User: The target is an SprT-like domain-containing protein: MLYLETTGYNYSQRRCEDIVLWFVAKYLPRHKLDITVNHRGLLREGVYGWCTVQDCDHRPRAFEIELHNRMDPILYTQTLLHELWHVYQHVKGNLKDKGSKRFWKGTDYSLADYSNQPWELEAMEMEIKLYHCYIGLGPESHGKGTPFPNRLTSS

The starting design is a 67-residue minibinder: MKELMKKFGLQTLQFLLRAYTKAYQETGGDKEEIARRMRSQFKSEEDFREFMEAASALFEKYLGPAR

Computed backbone of the complex, before any changes:
Amino acid sequence: MLYLETTGYNYSQRRCEDIVLWFVAKYLPRHKLDITVNHRGLLREGVYGWCTVQDCDHRPRAFEIELHNRMDPILYTQTLLHELWHVYQHVKGNLKDKGSKRFWKGTDYSLADYSNQPWELEAMEMEIKLYHCYIGLGPESHGKGTPFPNRLTSS
Amino acid sequence: MKELMKKFGLQTLQFLLRAYTKAYQETGGDKEEIARRMRSQFKSEEDFREFMEAASALFEKYLGPAR
């Protein structure tokens, strides 16, 4: 069961919902999740997106994703899928925030700089897979193969 | 990709992978045309070849051989 809330400005609510519903149905179908996707200006923070646990350190099921507003559809889709992979990493227990500490697969990475963050590297690689599966070009697609599949936007 | 992340940093590597994705999508996976579109992103031939090899391997892993 997914509770999904979308907030903010200058985004497509339908696009956001289509991507999140697709992702959860495919990768987290048996989890009870609470996801809020908030759209605000992020360029002064130097990123297009954030993913934050909202409920607890142990077995988190509530998340806020923040996305930069005014992204073109391709960049938006890539960014949202990237942040959704962080949701996956948290739900599966590979990424854990505990107080001010961050653990990756049991190892404390709290002082790692941005160039040594294996969860980010994994998310960058998975973004490629997720994006192409979503638009119908990957091996897990349902055989469409179009540059931007309309199945989620038309249904 | 660890070595590339250390060499370029997170933001640059993400930009390069997204640029590759755009080139891949626009060319239908034509490796020669992707390489032509990506070349200007690099001053070093070695950095270019390292990135293109890693990106091609990732795309092949998830999408199959380029056309």

Where do they meet?

Advisor: Mainly along the target's helices. The binder's second and fourth helices cover a patch formed by target Met124, Ile128, Tyr131 and His132, with the acidic Glu125 and Glu127 alongside. Every structure and outcome here is a computed prediction, untested by experiment. Mutations are always in the binder, and the partners a binder residue touches belong to the target. Each mutant is compared with the parent sequence, the best design so far.

User: Binder Arg18 lies against target Leu75 and Gln78 and forms a salt bridge with Glu127. Is binding diminished in the arginine 18 to isoleucine mutant?

Advisor: Yes, predicted binding is greatly diminished. Isoleucine still touches Leu75 and Gln78, but has no charge to pair with Glu127. Losing that salt bridge is the likely cause.

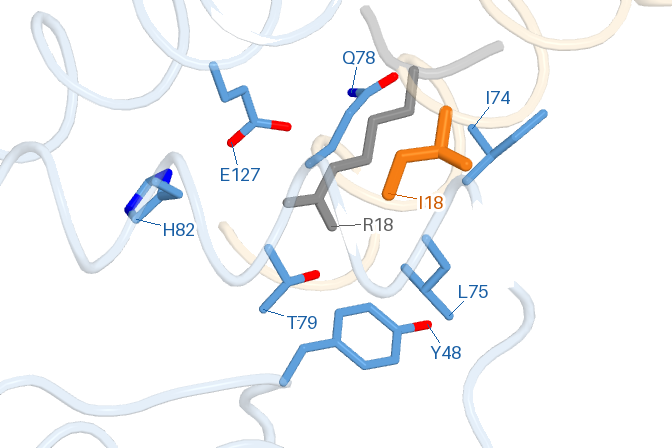
Arginine 18 to isoleucine near target Leu75, Gln78 and Glu127, with the old side chain gray, the new one orange and target residues blue. Only one of the repeated predictions is pictured each time, with dashes for its possible hydrogen bonds; the text goes by what most predictions agree on, which may be fewer bonds.

User: Tyr24 grazes target His132, and Leu58 rests on Glu125 and Ile128. How does tyrosine 24 to isoleucine, with leucine 58 to phenylalanine, alter recognition?

Advisor: Predicted recognition worsens sharply. Ile24 has no lasting contact, Phe58 keeps leucine's partners, and binder Gln11 loses its hydrogen bond to the backbone of target Gly46. Either mutation could be responsible.

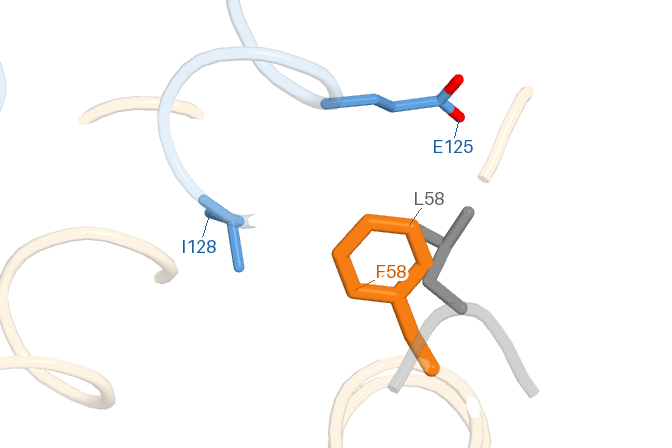
Leucine 58 to phenylalanine beside target Glu125 and Ile128.

User: Leu10 touches target Tyr114, Glu120 and Met124. Does leucine 10 to isoleucine confer improved recognition?

Advisor: No, modelled recognition is essentially unaffected, so the parent sequence stays. Isoleucine loses Tyr114 but keeps the other two partners, which apparently suffices.

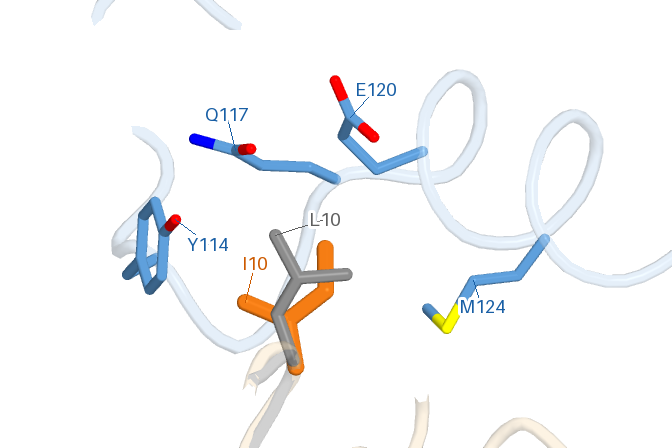
Leucine 10 to isoleucine among target Tyr114, Glu120 and Met124.

User: Leu63 sits against target His132. Is binding diminished in the leucine 63 to valine mutant?

Advisor: No, it is predicted to be enhanced, and Val63 enters the parent sequence. The smaller side chain also touches His132, so the contacts leave the gain unexplained.

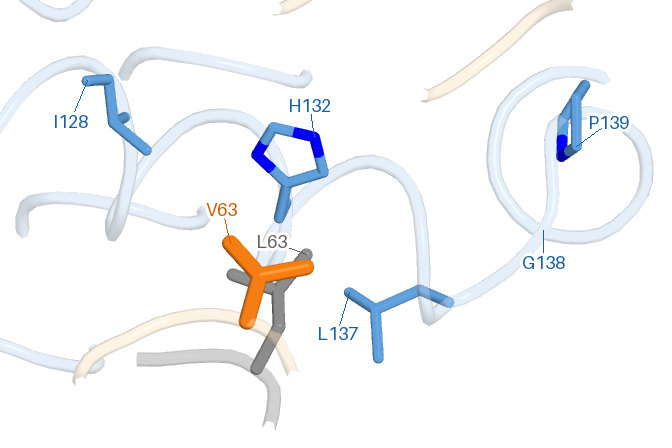
Leucine 63 to valine near target Ile128 and His132.

User: Gln14 meets target Met124, and Thr21 meets Tyr131. How does glutamine 14 to phenylalanine, with threonine 21 to glutamine, alter recognition?

Advisor: Computed recognition becomes much worse. Phe14 adds contact with His82, Gln21 only brushes its neighbours, and binder Leu17 loses Ile128. One or both larger side chains may keep the helix from settling.

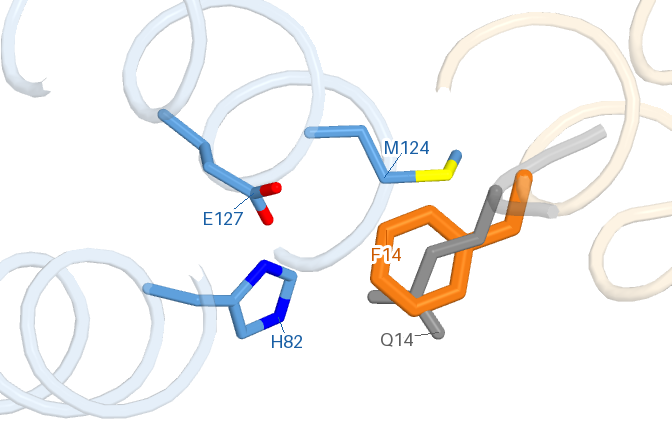
Glutamine 14 to phenylalanine among target His82, Met124 and Glu127.

User: Gln11 hydrogen-bonds to the backbone of target Gly46, while Thr21 touches Tyr131. Does glutamine 11 to glutamate, with threonine 21 to valine, improve recognition?

Advisor: No, predicted recognition is about the same. Glu11 loses the hydrogen bond, while Val21 touches both Tyr131 and His132. The effects may cancel, or both may be small.

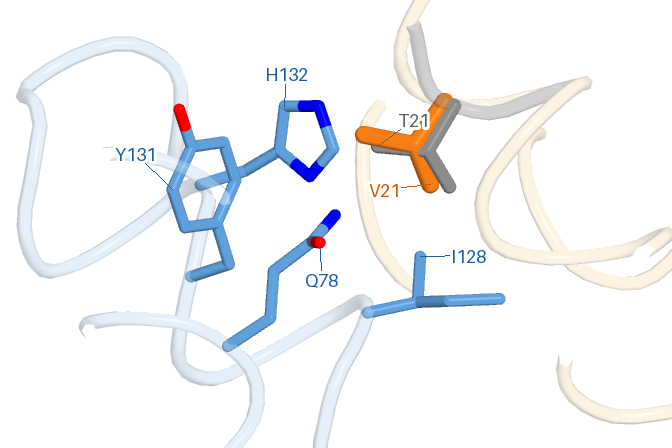
Threonine 21 to valine beside target Tyr131 and His132.

User: Leu58 rests on target Glu125 and Ile128. Is binding diminished in the leucine 58 to glutamate mutant?

Advisor: Yes, modelled binding is diminished. Glutamate keeps both partners but brings its negative charge close to Glu125, probably causing repulsion. Binder Leu17 also loses contact with Ile128.

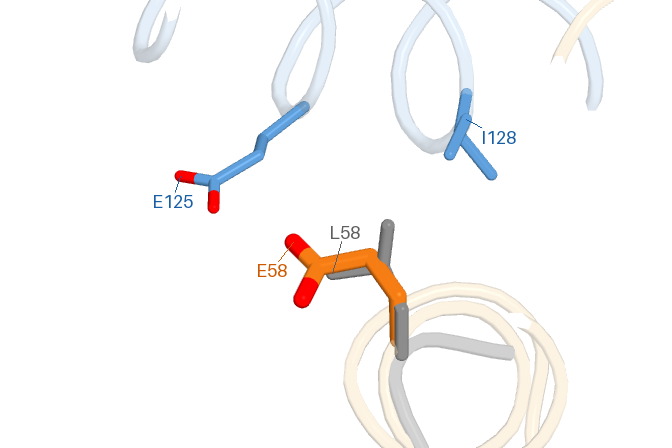
Leucine 58 to glutamate beside target Glu125 and Ile128.

User: Leu10 now touches target Glu120 and Met124, and Lys22 has no stable partner. How does leucine 10 to proline, with lysine 22 to arginine, alter recognition?

Advisor: Predicted recognition improves, and both mutations join the parent sequence. Pro10 rests on Tyr114 instead, while Arg22 touches Ile74 and forms a salt bridge with Asp72. Arginine's longer reach plausibly helps, though neither mutation is tested alone.

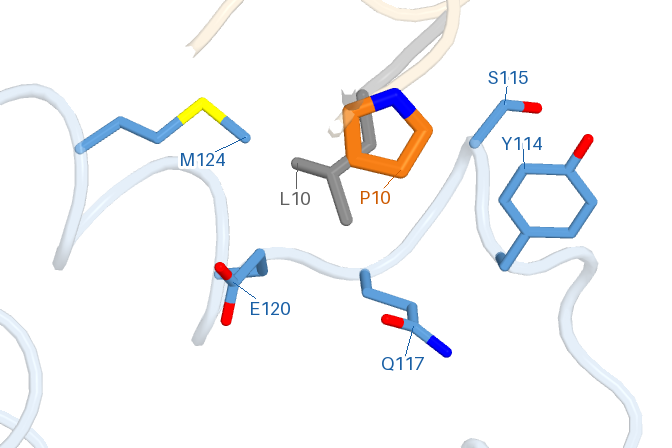
Leucine 10 to proline near target Tyr114, Glu120 and Met124.

User: Lys6 skims target Ser115, and Tyr62 lies along Glu125 and Lys129. Does lysine 6 to asparagine, with tyrosine 62 to glutamine, confer improved recognition?

Advisor: No, computed recognition worsens greatly. Asn6 remains peripheral. Gln62 hydrogen-bonds to the backbone of Lys129 but leaves Glu125. Losing the broad aromatic surface may be the cost, although Asn6 could contribute.

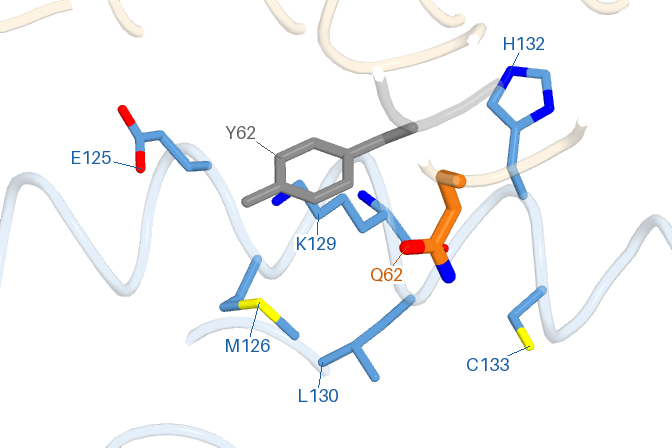
Tyrosine 62 to glutamine near target Glu125 and Lys129.

User: Leu13 and Gln14 both touch target Met124, and Gln14 now hydrogen-bonds to His82. Is binding diminished by leucine 13 to phenylalanine with glutamine 14 to arginine?

Advisor: Yes, predicted binding falls steeply. Arg14 hydrogen-bonds to His82 and Tyr114 and pairs with Glu127, yet Phe13 hardly meets Met124. The added polar contacts may not repay poorer hydrophobic packing or the cost of stripping water from arginine.

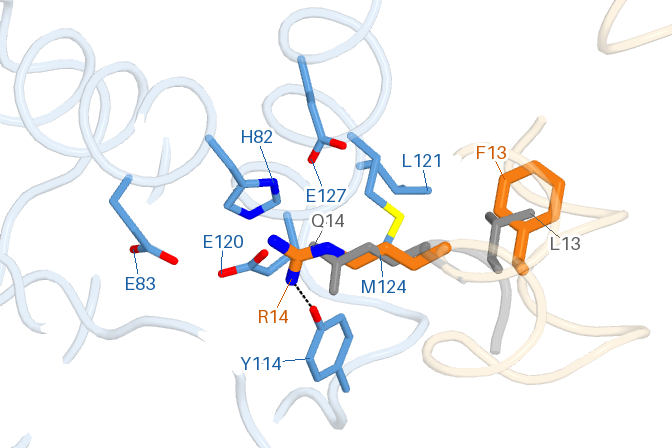
Glutamine 14 to arginine and leucine 13 to phenylalanine near target His82, Tyr114, Met124 and Glu127.

User: Gln14 contacts target His82 and Met124, and Gln25 hydrogen-bonds to Tyr131. How does glutamine 14 to leucine, with glutamine 25 to leucine, alter recognition?

Advisor: Modelled recognition improves, and the parent sequence takes both. Leu14 lies against His82 and Met124, Leu25 against Ile74 and Tyr131, and binder Leu17 regains Met124. Burying nonpolar surface seems to outweigh the lost hydrogen bonds, though each leucine's share is unknown.

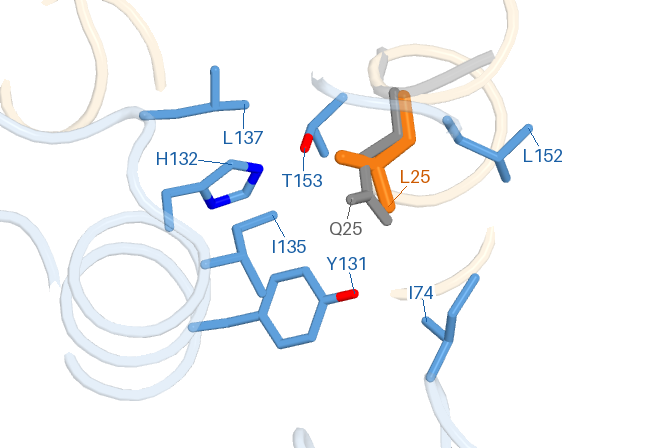
Glutamine 25 to leucine beside target Ile74 and Tyr131.

User: Arg18 pairs with target Glu127, and Arg22 with Asp72. Does arginine 18 to histidine, with arginine 22 to tyrosine, improve recognition?

Advisor: No, predicted recognition is far worse. His18 hydrogen-bonds to Asp72, Tyr22 only grazes Ile74, and the binder shifts on the target. Both salt bridges vanish, suggesting that they help hold it in place.

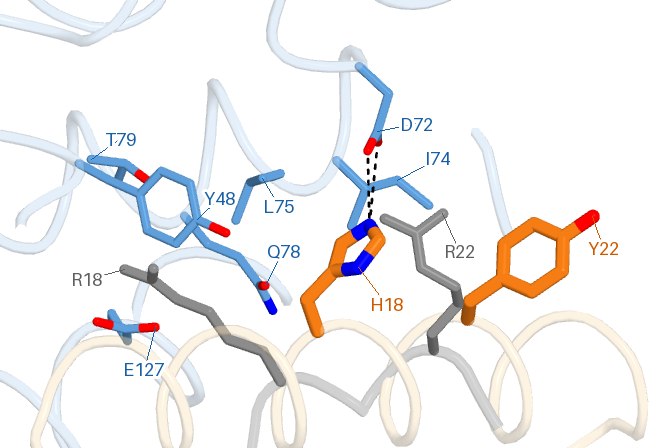
Arginine 18 to histidine and arginine 22 to tyrosine near target Asp72, Ile74 and Glu127.

User: Leu14 sits against target His82 and Met124. Is binding diminished in the leucine 14 to phenylalanine mutant?

Advisor: Yes, computed binding is much diminished. The ring keeps both partners, but binder Met1 loses Leu121 and binder Met5 loses Glu120. Phenylalanine is probably too bulky or rigid here, consistent with the earlier mutant containing it.

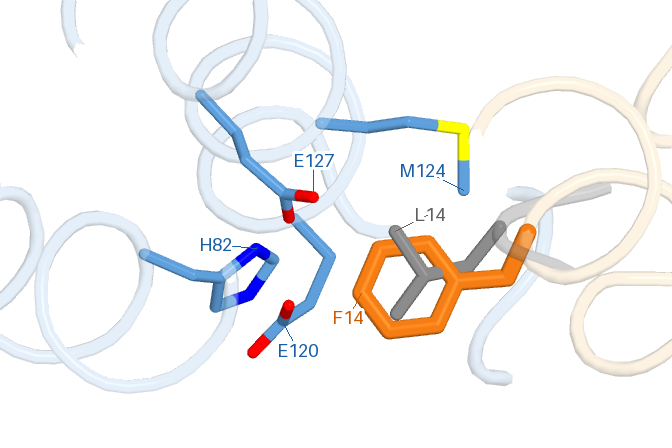
Leucine 14 to phenylalanine beside target His82 and Met124.

User: Pro10 rests on target Tyr114. How does proline 10 to tyrosine alter recognition?

Advisor: Predicted recognition is practically unchanged, so proline stays. Tyr10 adds hydrogen bonds to His82, Glu120 and Ser115, but binder Met5 and Leu14 lose contacts. The gains and losses may balance.

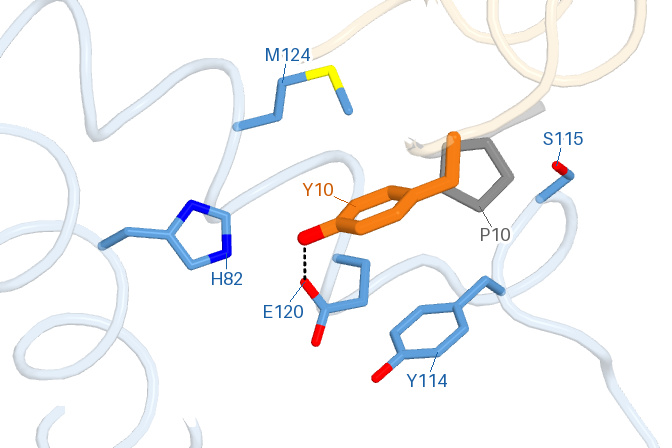
Proline 10 to tyrosine among target His82, Tyr114, Ser115 and Glu120.

User: Leu14 touches target His82 and Met124, and Arg18 pairs with Glu127. Does leucine 14 to alanine, with arginine 18 to aspartate, confer improved recognition?

Advisor: No, modelled recognition worsens. Ala14 touches target Tyr48 instead, while Asp18 loses the salt bridge and sits near the similarly charged Asp72. Lost packing and charge repulsion could both contribute.

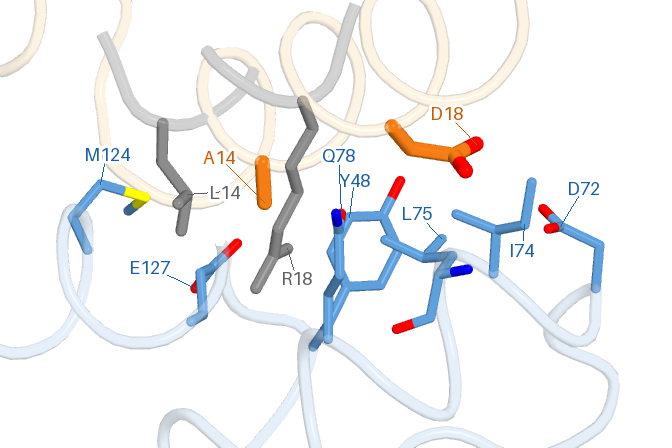
Arginine 18 to aspartate and leucine 14 to alanine near target Tyr48, Asp72, Met124 and Glu127.

User: Pro10 meets target Tyr114, and Val63 meets His132. Is binding diminished by proline 10 to tryptophan with valine 63 to serine?

Advisor: Yes, binding is expected to be far weaker. Trp10 lies on Glu120 and Met124, both of which binder Met5 loses, and Ser63 trades packing for a hydrogen bond to His132. Since Met5 loses the same contacts harmlessly with Tyr10, serine or tryptophan's bulk may matter more.

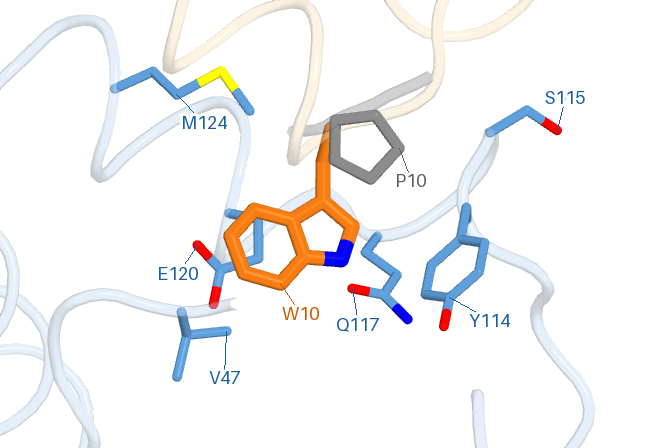
Proline 10 to tryptophan near target Tyr114, Glu120 and Met124.

User: Leu14 contacts target His82 and Met124, and Thr21 contacts Tyr131. How does leucine 14 to valine, with threonine 21 to leucine, alter recognition?

Advisor: Predicted recognition worsens severely. Val14 loses His82, Leu21 adds Gln78, and binder Phe59 comes off His132. Valine may be too short, leucine too large, or both.

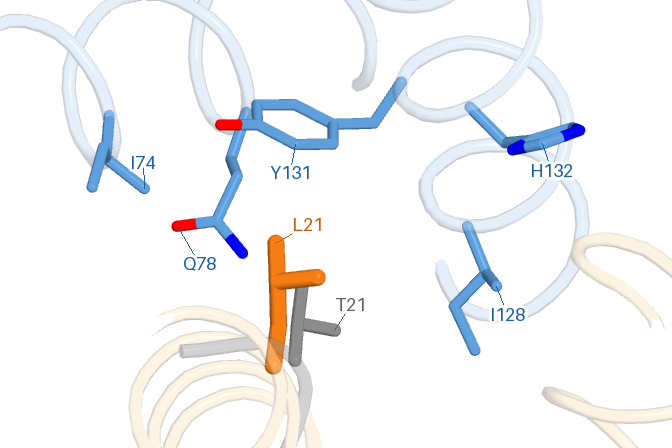
Threonine 21 to leucine among target Gln78, Tyr131 and His132.

User: Glu26 makes no lasting contact with the target. Does glutamate 26 to glutamine improve recognition?

Advisor: No, computed recognition is about the same, although binder Tyr62 loses Glu125. Gln26 also finds no partner, which probably explains why removing the charge matters little.

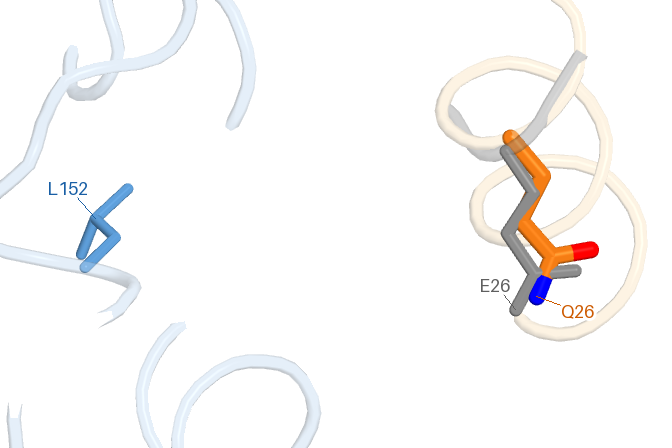
Glutamate 26 to glutamine with target Leu152.

User: Met1 lies on target Leu121 and Glu125, and Pro10 on Tyr114. Is binding diminished by methionine 1 to histidine with proline 10 to valine?

Advisor: Yes, predicted binding is diminished. His1 keeps only Leu121, and Val10 exchanges Tyr114 for Gln117, Glu120 and Met124. The contacts do not show which mutation is responsible.

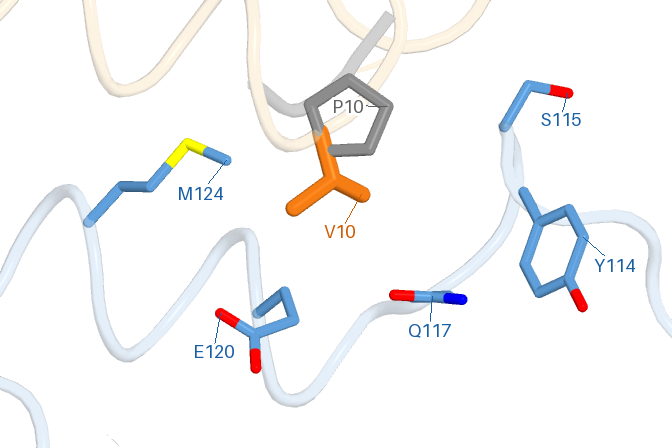
Proline 10 to valine among target Tyr114, Gln117, Glu120 and Met124.

User: Which design is best overall?

Advisor: The one carrying Pro10, Leu14, Arg22, Leu25 and Val63: MKELMKKFGPQTLLFLLRAYTRAYLETGGDKEEIARRMRSQFKSEEDFREFMEAASALFEKYVGPAR

It is predicted to bind far better than the starting design, and its interface is modelled with confidence.

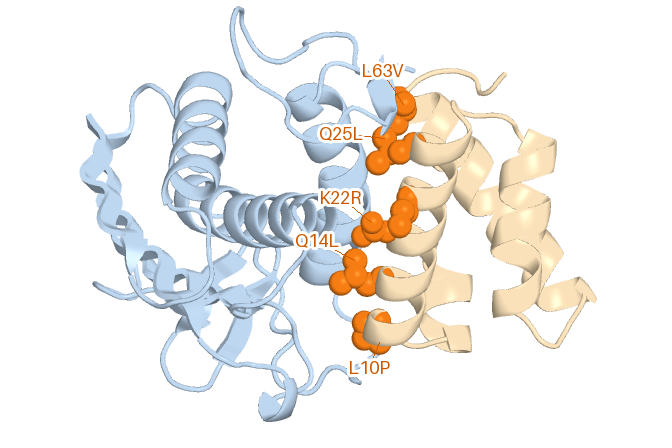
The final complex, with the target pale blue, the binder pale orange and side chains that differ from the start as orange spheres.

User: What does this target want from a binder?

Advisor: The predictions favor a closely fitted hydrophobic face with positive charges beside it. Binder Met5, Leu13, Leu14 and Leu17 gather on target Met124, while binder Thr21 and Leu25 cover Tyr131. On the binder's fourth helix, Leu58 and Phe59 meet Ile128, aromatic Tyr62 lies along Glu125 and Lys129, and valine suits position 63 better than leucine. Arg18, paired with target Glu127, is the best-supported charge, and Arg22 probably helps through Asp72. Position 10 is more permissive, with proline and tyrosine faring alike.

They disfavor phenylalanine at 14, an acid at 58 and losing the arginine at 18. Paired mutations also cast doubt on shrinking Leu14, enlarging Thr21, or placing polar side chains such as glutamine at 62 and serine at 63. Extra hydrogen bonds bring no predicted gain when existing packing is lost along the way.